# Design review of a minibinder for Periweissella acyl carrier protein

The starting design was a 94-residue minibinder that laid its first and fourth helices against an acidic, mostly helical face of acyl carrier protein from Periweissella.

Target: MTKQDIYNTISASIMEQFNLSADKIKPELNFLNDIDADSIDFVELVLDLEDHFDVEIPDEDAEKLVTLQNTVDYIADKKGITA

Starting design: SSRRRRRREEIREEVKEIFRDIKDFRREESGDDSDSFDFDELIDILSRLAELFDNHEIYEKVLRKVKETAGGSSNSTITEIKLLKILFRVLRSR

The predicted pose of the binder on its target:
């Protein structure tokens, strides 16, 4: 599993959950500002990440998941995957 | 499917309303606008959710997981995000 694999997986999840076209997907995509995700949307995203990647994301770390790239980097770090 | 997506959206709106009602009451009574709930508020939320779902099992499962996470203390608070995570994980596992 590579960082690109993680990026592609999370991107697909976001596109499905929010009905986004691929041209909206970019590393700086901001979950609150660009998608207007509410607390429940964010929780469901976090749960999807935990289930798909088999990781636990504590509340204090979840607050740091602001952009697509932040999230990819976090999951890669948890999985021991380097760029 | 659109049927499952529509049902999820209805549940999400009902949950938001319950949380908003409790936060509004707390703000009126004490001016507290934190996103954490004490034990009495938690029980009120869970009672409303059990009524909403017509399913007391959801009440018991969520409460059990909250106690496991909080170390079993009734003096603990739980954040809105943590409670939502527990709730939706229970709903997903049915």
């Amino acid at each position: 599993m590579t960082k690109q694999d993680i990026y592609n997986t999370i991107s697909a999840s976001i596109m499905e959950q929010f009905n986004l076209s691929a041209d909206k997907i970019k590393p700086e995509l901001n979950f609150l500002n660009d998608i207007d995700a509410d607390s429940i949307d964010f929780v469901e995203l976090v749960l999807d990440l935990e289930d798909h990647f088999d990781v636990e994301i504590p509340d204090e770390d979840a607050e740091k998941l602001v952009t697509l790239q932040n999230t990819v980097d976090y999951i890669a770090d948890k999985k021991g995957i380097t760029a | 499917s659109s049927r499952r997506r529509r049902r999820r959206e209805e549940i999400r709106e009902e949950v938001k309303e319950i949380f908003r009602d409790i936060k509004d009451f707390r703000r009126e009574e004490s001016g507290d606008d934190s996103d954490s709930f004490d034990f009495d508020e938690l029980i009120d939320i869970l009672s409303r959710l059990a009524e909403l779902f017509d399913n007391h099992e959801i009440y018991e499962k969520v409460l059990r997981k909250v106690k496991e996470t909080a170390g079993g203390s009734s003096n603990s608070t739980i954040t809105e995000i943590k409670l939502l995570k527990i709730l939706f994980r229970v709903l997903r596992s049915r």

Binder Val15, Ile81, Leu84 and Phe88 covered a hydrophobic patch around target Ile40 and Val43. Nearby, binder Arg12 formed salt bridges with target Asp41 and Glu44, and binder Lys16 with target Asp38. Binder Lys85, Arg89 and Arg92 engaged the target's Asp48, Glu50 and Asp51.

All structures and effects on binding were computational predictions, not measurements. Every substitution below is in the binder.

1. Carrying p.Lys85Glu+p.Phe88Tyr+p.Arg89Phe, the binder was predicted to be much weaker than the starting design. Binder Lys85 and Arg89 had paired with target Glu50, and the mutant could not be placed reliably. Losing positive charge there was a plausible cause.

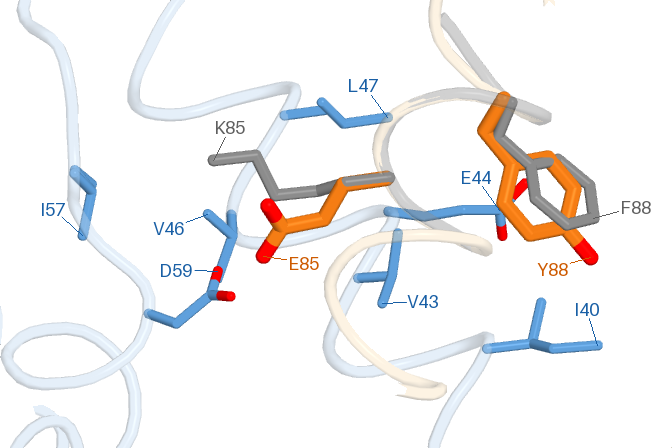
p.Lys85Glu+p.Phe88Tyr laid onto the earlier pose near target Ile40, Leu47 and Ile57, with old side chains gray, new ones orange and target residues blue. Here and below, any dashes link polar atoms that lie close in one sampled model; the text follows the consensus of the predictions, so the two can differ.

2. As far as binding the target went, p.Lys16Glu+p.Arg89Gln was modelled as highly detrimental. The replaced residues had bridged to target Asp38, Glu50 and Asp51. No dependable pose emerged, but a glutamate facing target Asp38 would probably be repelled.

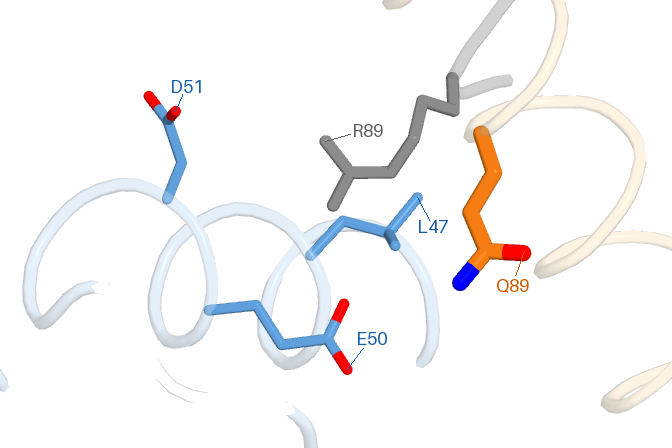
p.Arg89Gln beside target Leu47, Glu50 and Asp51.

3. Binding-wise, the p.Arg12Leu+p.Lys85Val+p.Arg89Glu mutant was predicted to be impaired. It removed the positive partners of target Asp41, Glu44, Glu50 and Asp51, probably weakening attraction along both helices. Its own placement was uncertain.

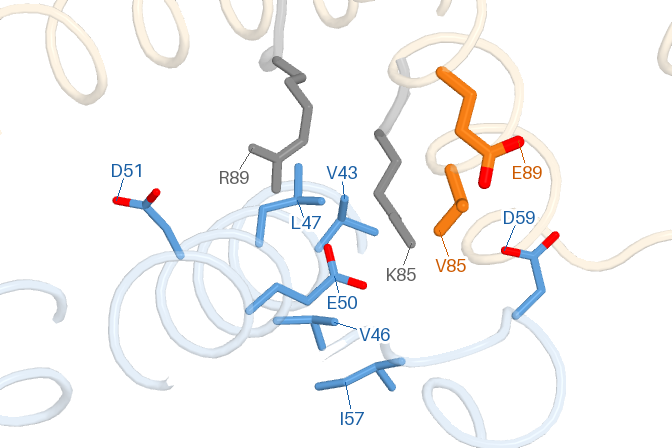
p.Lys85Val+p.Arg89Glu near target Leu47, Glu50 and Asp51.

4. With p.Lys85Arg+p.Arg92Tyr, the binder ranked below the starting design in predicted binding. Binder Arg85 kept the bridge to target Glu50 and also reached Asp59. Binder Tyr92 hydrogen-bonded to target Glu44 but gave up the bridges to Asp48 and Asp51, a loss that may have outweighed the gains.

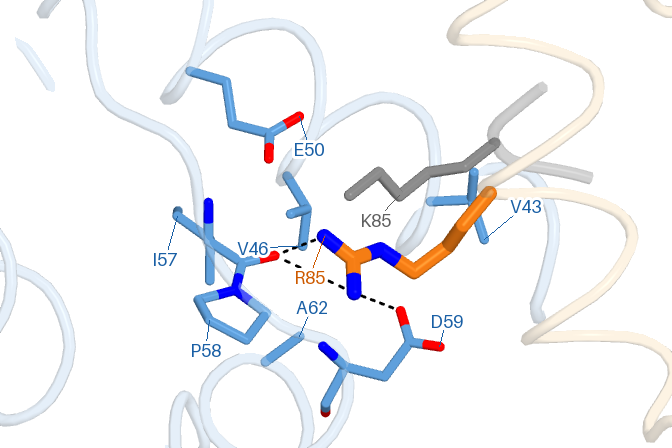
p.Lys85Arg among target Val43, Glu50, Ile57 and Asp59.

5. Introducing p.Lys16Arg+p.Phe88Tyr greatly raised the computed affinity. Binder Arg16 bridged target Asp38 and Asp41, where lysine had reached only Asp38. Binder Phe88 had rested on target Ile40; tyrosine also hydrogen-bonded to that residue's backbone and lay against target Val43, Glu44 and Leu47. Arginine's broad charged group, tyrosine's hydroxyl or both could explain the gain. This mutant became the best design so far.

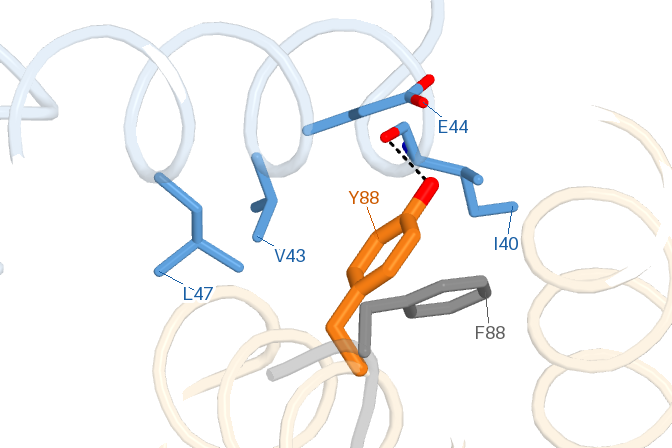
p.Phe88Tyr against target Ile40, Val43, Glu44 and Leu47.

6. Carrying p.Arg8Trp+p.Arg89Glu+p.Arg92Trp, the binder was expected to be far weaker than the best design so far. The arginines had paired with target Glu44, Asp48 and Glu50. Neither tryptophan nor glutamate can supply such salt bridges, and no trustworthy pose was found.

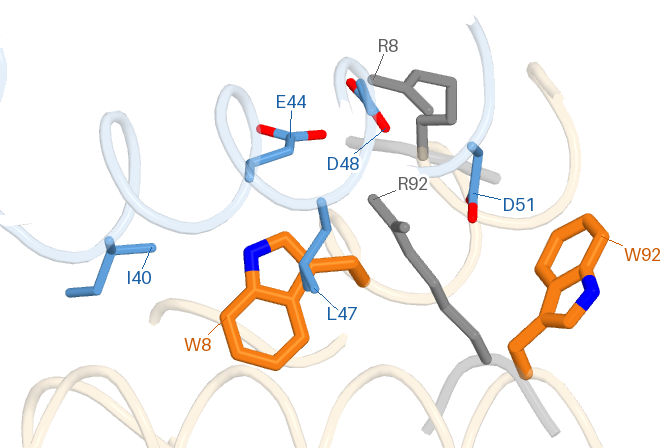
p.Arg8Trp+p.Arg92Trp laid onto the earlier pose near target Glu44, Asp48 and Asp51.

7. For target binding, p.Arg8Lys+p.Arg16His was predicted to be detrimental. Binder Lys8 held target Asp48 but released Glu44. Binder His16, shorter and usually uncharged, still touched target Ile40 but bridged neither Asp38 nor Asp41, which seemed the likelier cost. Binder Tyr88 also lost its hydrogen bond.

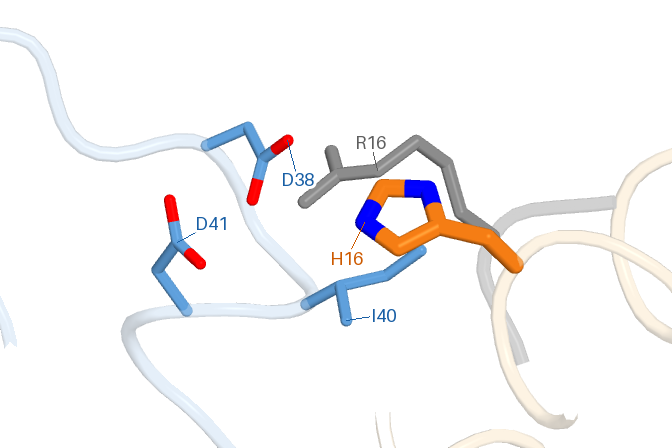
p.Arg16His beside target Asp38, Ile40 and Asp41.

8. In modelled binding, the p.Arg16Ala+p.Ile81Thr+p.Lys82Ala mutant was severely impaired. The alanines removed partners for target Asp38, Asp41 and Asp59, while threonine put a polar group where isoleucine had covered target Val43. The resulting pose was too uncertain to interpret.

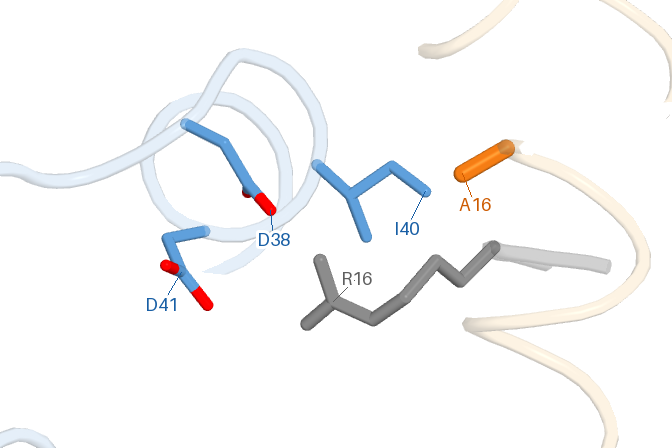
p.Arg16Ala facing target Asp38, Ile40 and Asp41.

9. With p.Arg8Glu+p.Glu80Phe+p.Arg89Lys, predicted binding fell far below that of the best design so far. Binder Glu8 replaced bridges to target Glu44 and Asp48 with a like charge near Glu44, suggesting repulsion. Binder Lys89 lost target Glu50 despite remaining positive, and binder Phe80 found no lasting contact.

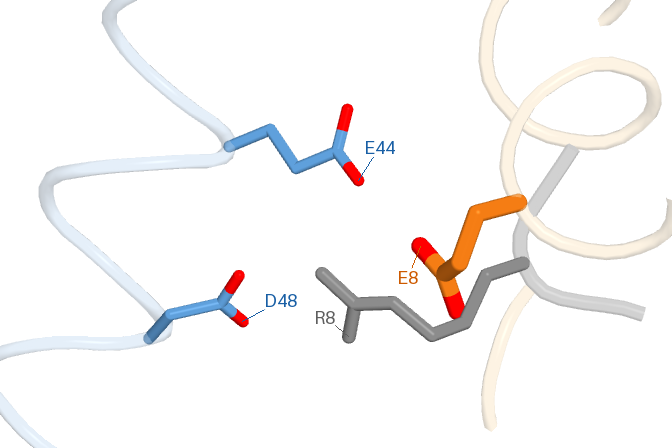
p.Arg8Glu near target Glu44 and Asp48.

10. Introducing p.Arg8Lys+p.Arg20Asp+p.Leu52Arg raised the predicted affinity. Binder Lys8 retained target Asp48 but not Glu44, while binder positions 20 and 52 had no stable target contact before or after. Elsewhere, binder Glu80 gained a hydrogen bond to target Ser39 and binder Arg92 a bridge to target Asp51, while binder Lys85 lost target Glu50. These shifts did not reveal which substitution helped. All three were carried forward in the new best design so far.

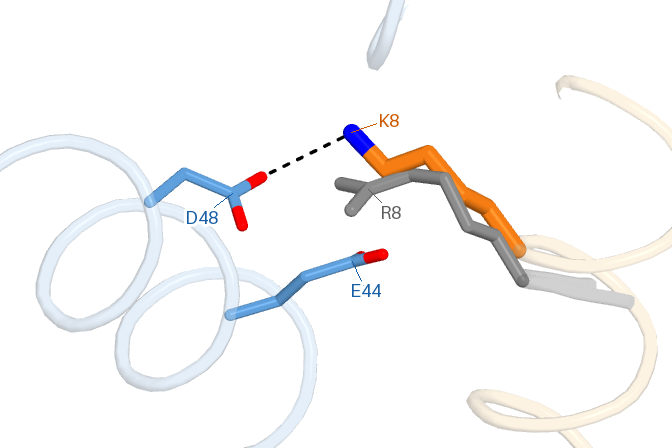
p.Arg8Lys near target Glu44 and Asp48.

11. Carrying p.Arg12His+p.Lys82Gln+p.Leu84Tyr, the binder was computed to be much weaker. The first two substitutions gave up bridges to target Glu44 and Asp59. Binder Leu84 had fitted against target Ser39, Ile40 and Val43, whereas tyrosine lay on Ile40, Glu44 and Leu47 in a displaced pose. The larger ring may not have fitted leucine's space.

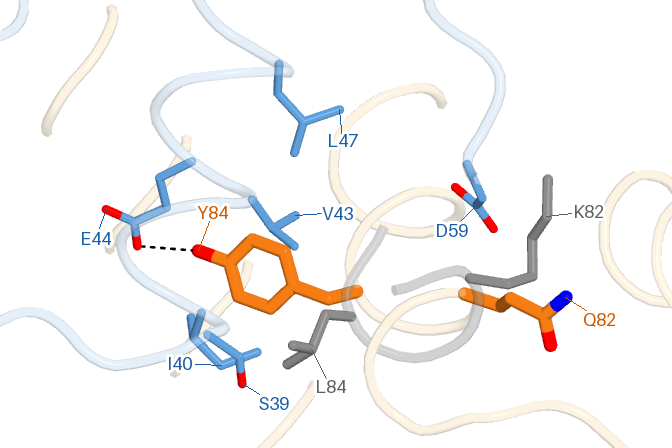
p.Lys82Gln+p.Leu84Tyr with target Ile40, Val43, Glu44 and Asp59.

12. As for binding the target, p.Arg16His+p.Glu80Phe+p.Ile81Ser was modelled as very harmful. Binder His16 lost the bridges to target Asp38 and Asp41, and binder Phe80 the hydrogen bond to target Ser39. The small serine only grazed target Val43 and Asp59, which isoleucine had covered. Any of these losses could have contributed.

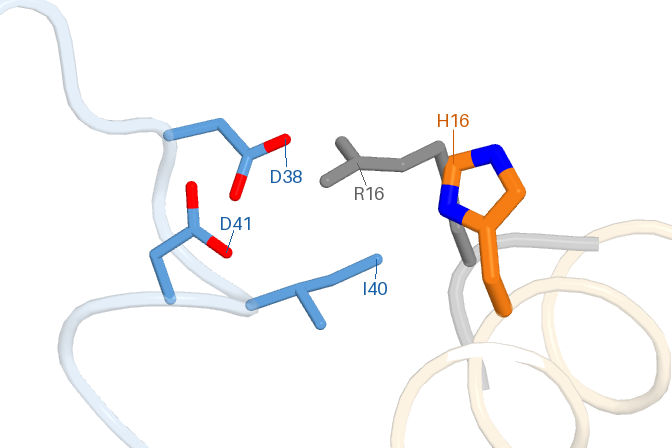
p.Arg16His with target Asp38, Ile40 and Asp41.

13. Binding-wise, the p.Glu10Ala+p.Arg12Lys mutant was predicted to be essentially unchanged, and it was not retained. Binder position 10 made no persistent contact either way. Binder Lys12 kept target Glu44 and added Ile40 and Asp41, but binder Arg16 released that aspartate, perhaps an even exchange.

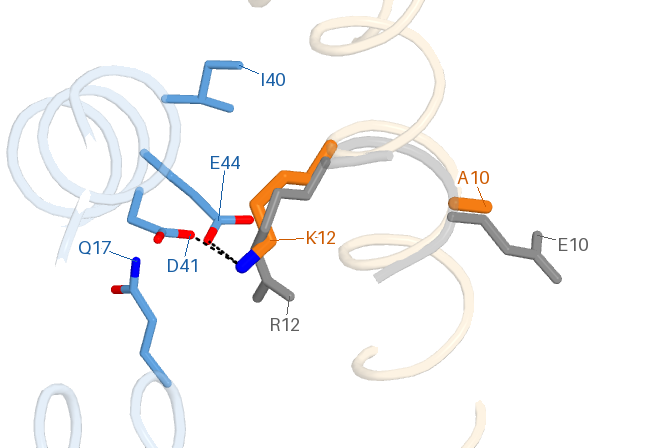
p.Glu10Ala+p.Arg12Lys with target Gln17, Ile40, Asp41 and Glu44.

14. With p.Arg16Trp+p.Phe19Arg+p.Arg92His, the binder ranked far below the best design so far in expected affinity. Binder Trp16 offered packing in place of salt bridges, and binder His92 let go of target Asp48 and Asp51. Binder Arg19 stayed on target Ile40 and picked up Asp38, apparently too little compensation.

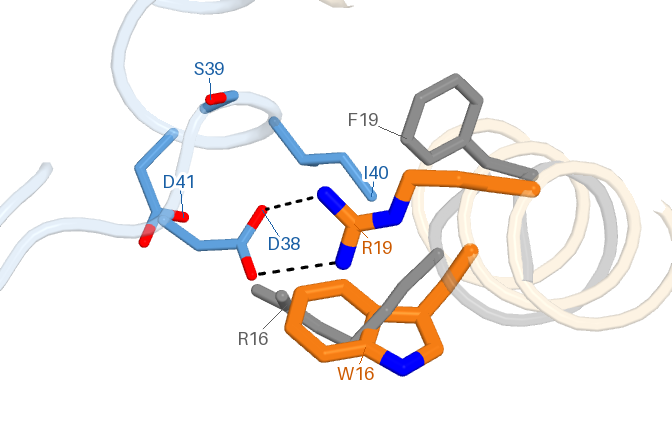
p.Arg16Trp+p.Phe19Arg beside target Asp38, Ile40 and Asp41.

15. Introducing p.Arg12Lys+p.Ala70Lys+p.Arg94Gln kept the computed affinity about level, and the best design so far stood. Binder Lys12 again bridged target Asp41 as well as Glu44, while the other sites formed no regular target contact. Either basic residue seemed adequate at binder position 12.

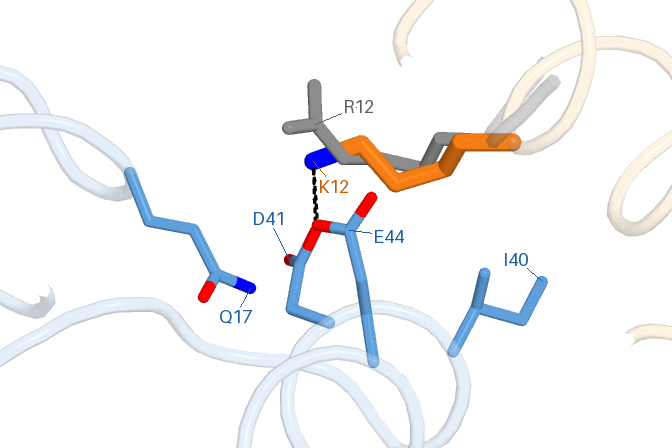
p.Arg12Lys facing target Ile40, Asp41 and Glu44.

16. Carrying p.Phe19Tyr+p.Thr79Ser+p.Ile81Arg, the binder was predicted to be weaker. Binder Tyr19 came off target Ile40, and binder Ser79, like threonine, only brushed target Asp59. Binder Arg81 gained target Phe42, Ala62 and a hydrogen bond to the Asp59 backbone, but left Val43. Poorer coverage of the hydrophobic patch was a possible cause.

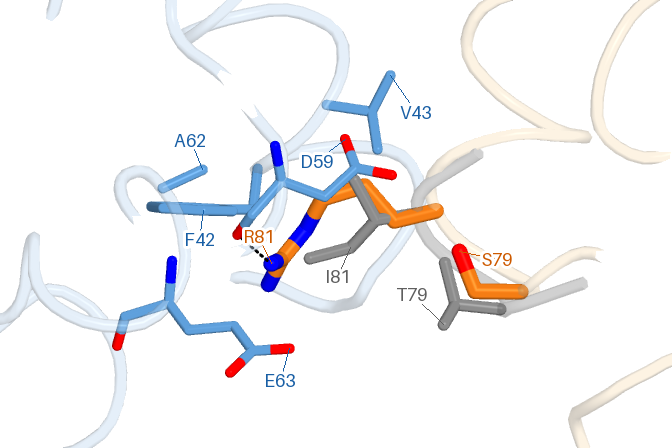
p.Thr79Ser+p.Ile81Arg near target Phe42, Val43, Asp59 and Glu63.

17. As far as binding went, p.His56Lys+p.Lys82Arg was computed to be detrimental. Binder Arg82 paired with target Asp59 as lysine had, and binder position 56 remained without a stable target partner. The contacts did not explain the decline.

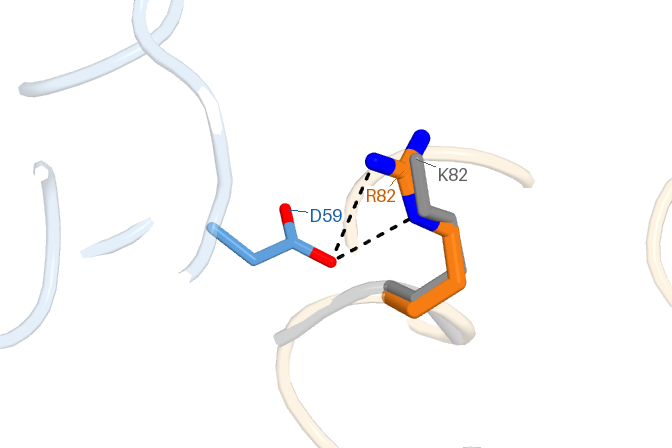
p.Lys82Arg beside target Asp59.

18. In predicted binding, the p.Arg12Lys+p.Lys85Asp+p.Arg89His mutant was greatly impaired. Binder Lys85 had bridged target Asp59 and bonded to the Ile57 backbone, while binder Arg89 had held target Glu50. No reliable pose remained. Since binder Lys12 had been tolerated, the charge changes on the fourth helix were the likelier cause.

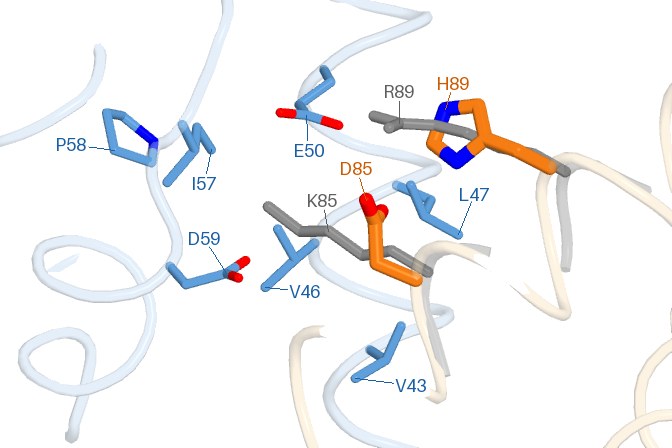
p.Lys85Asp+p.Arg89His near target Glu50, Ile57 and Asp59.

19. With p.Lys8Tyr+p.Lys85Tyr+p.Tyr88Phe, modelled binding ranked far below that of the best design so far. The new tyrosines lost the lysines' bridges to target Asp48 and Asp59 and the bond to the Ile57 backbone. Binder Phe88 kept its packing but could not hydrogen-bond to target Ile40. Aromatic packing apparently did not replace these polar contacts.

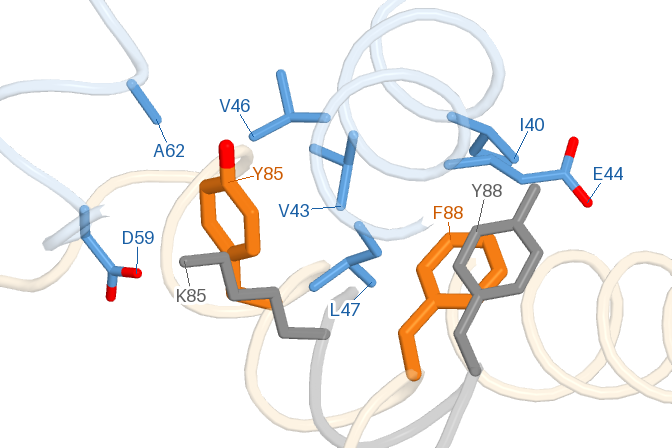
p.Lys85Tyr+p.Tyr88Phe against target Ile40, Val43, Leu47 and Asp59.

The best design overall was mutant 10, carrying p.Arg8Lys+p.Lys16Arg+p.Arg20Asp+p.Leu52Arg+p.Phe88Tyr. It was predicted to bind far better than the starting design, with a confidently modelled interface.

Final design: SSRRRRRKEEIREEVREIFDDIKDFRREESGDDSDSFDFDELIDILSRLAERFDNHEIYEKVLRKVKETAGGSSNSTITEIKLLKILYRVLRSR

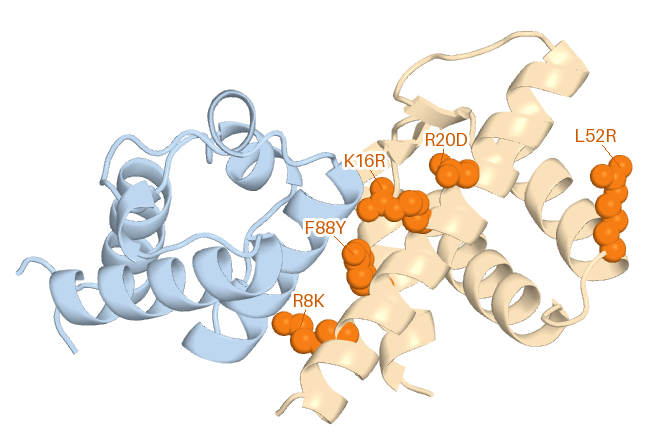
The whole final complex, with the target pale blue, the binder pale orange and side chains that differ from the start as orange spheres.

The predictions favored a covered hydrophobic center ringed by positive charge. Binder Phe19, Ile81, Leu84 and Tyr88 covered target Ile40, Val43 and Leu47, with the tyrosine also bonding to the Ile40 backbone. On the binder's first helix, the favored residues were Lys8 for target Asp48, arginine or lysine at position 12 for target Glu44, and Arg16 for target Asp38 and Asp41. On its fourth helix, they were Lys82 and Lys85 for target Asp59, Arg89 for target Glu50, and Arg92 for target Asp48 and Asp51. Binder Glu80, bonded to target Ser39, was the acidic exception.

The predictions disfavored mutants that put acidic or neutral residues at those basic positions, a polar or charged residue at binder position 81, or a bulky ring at 80 or 84. Every mutant combined substitutions, so these single-position preferences remained inferences.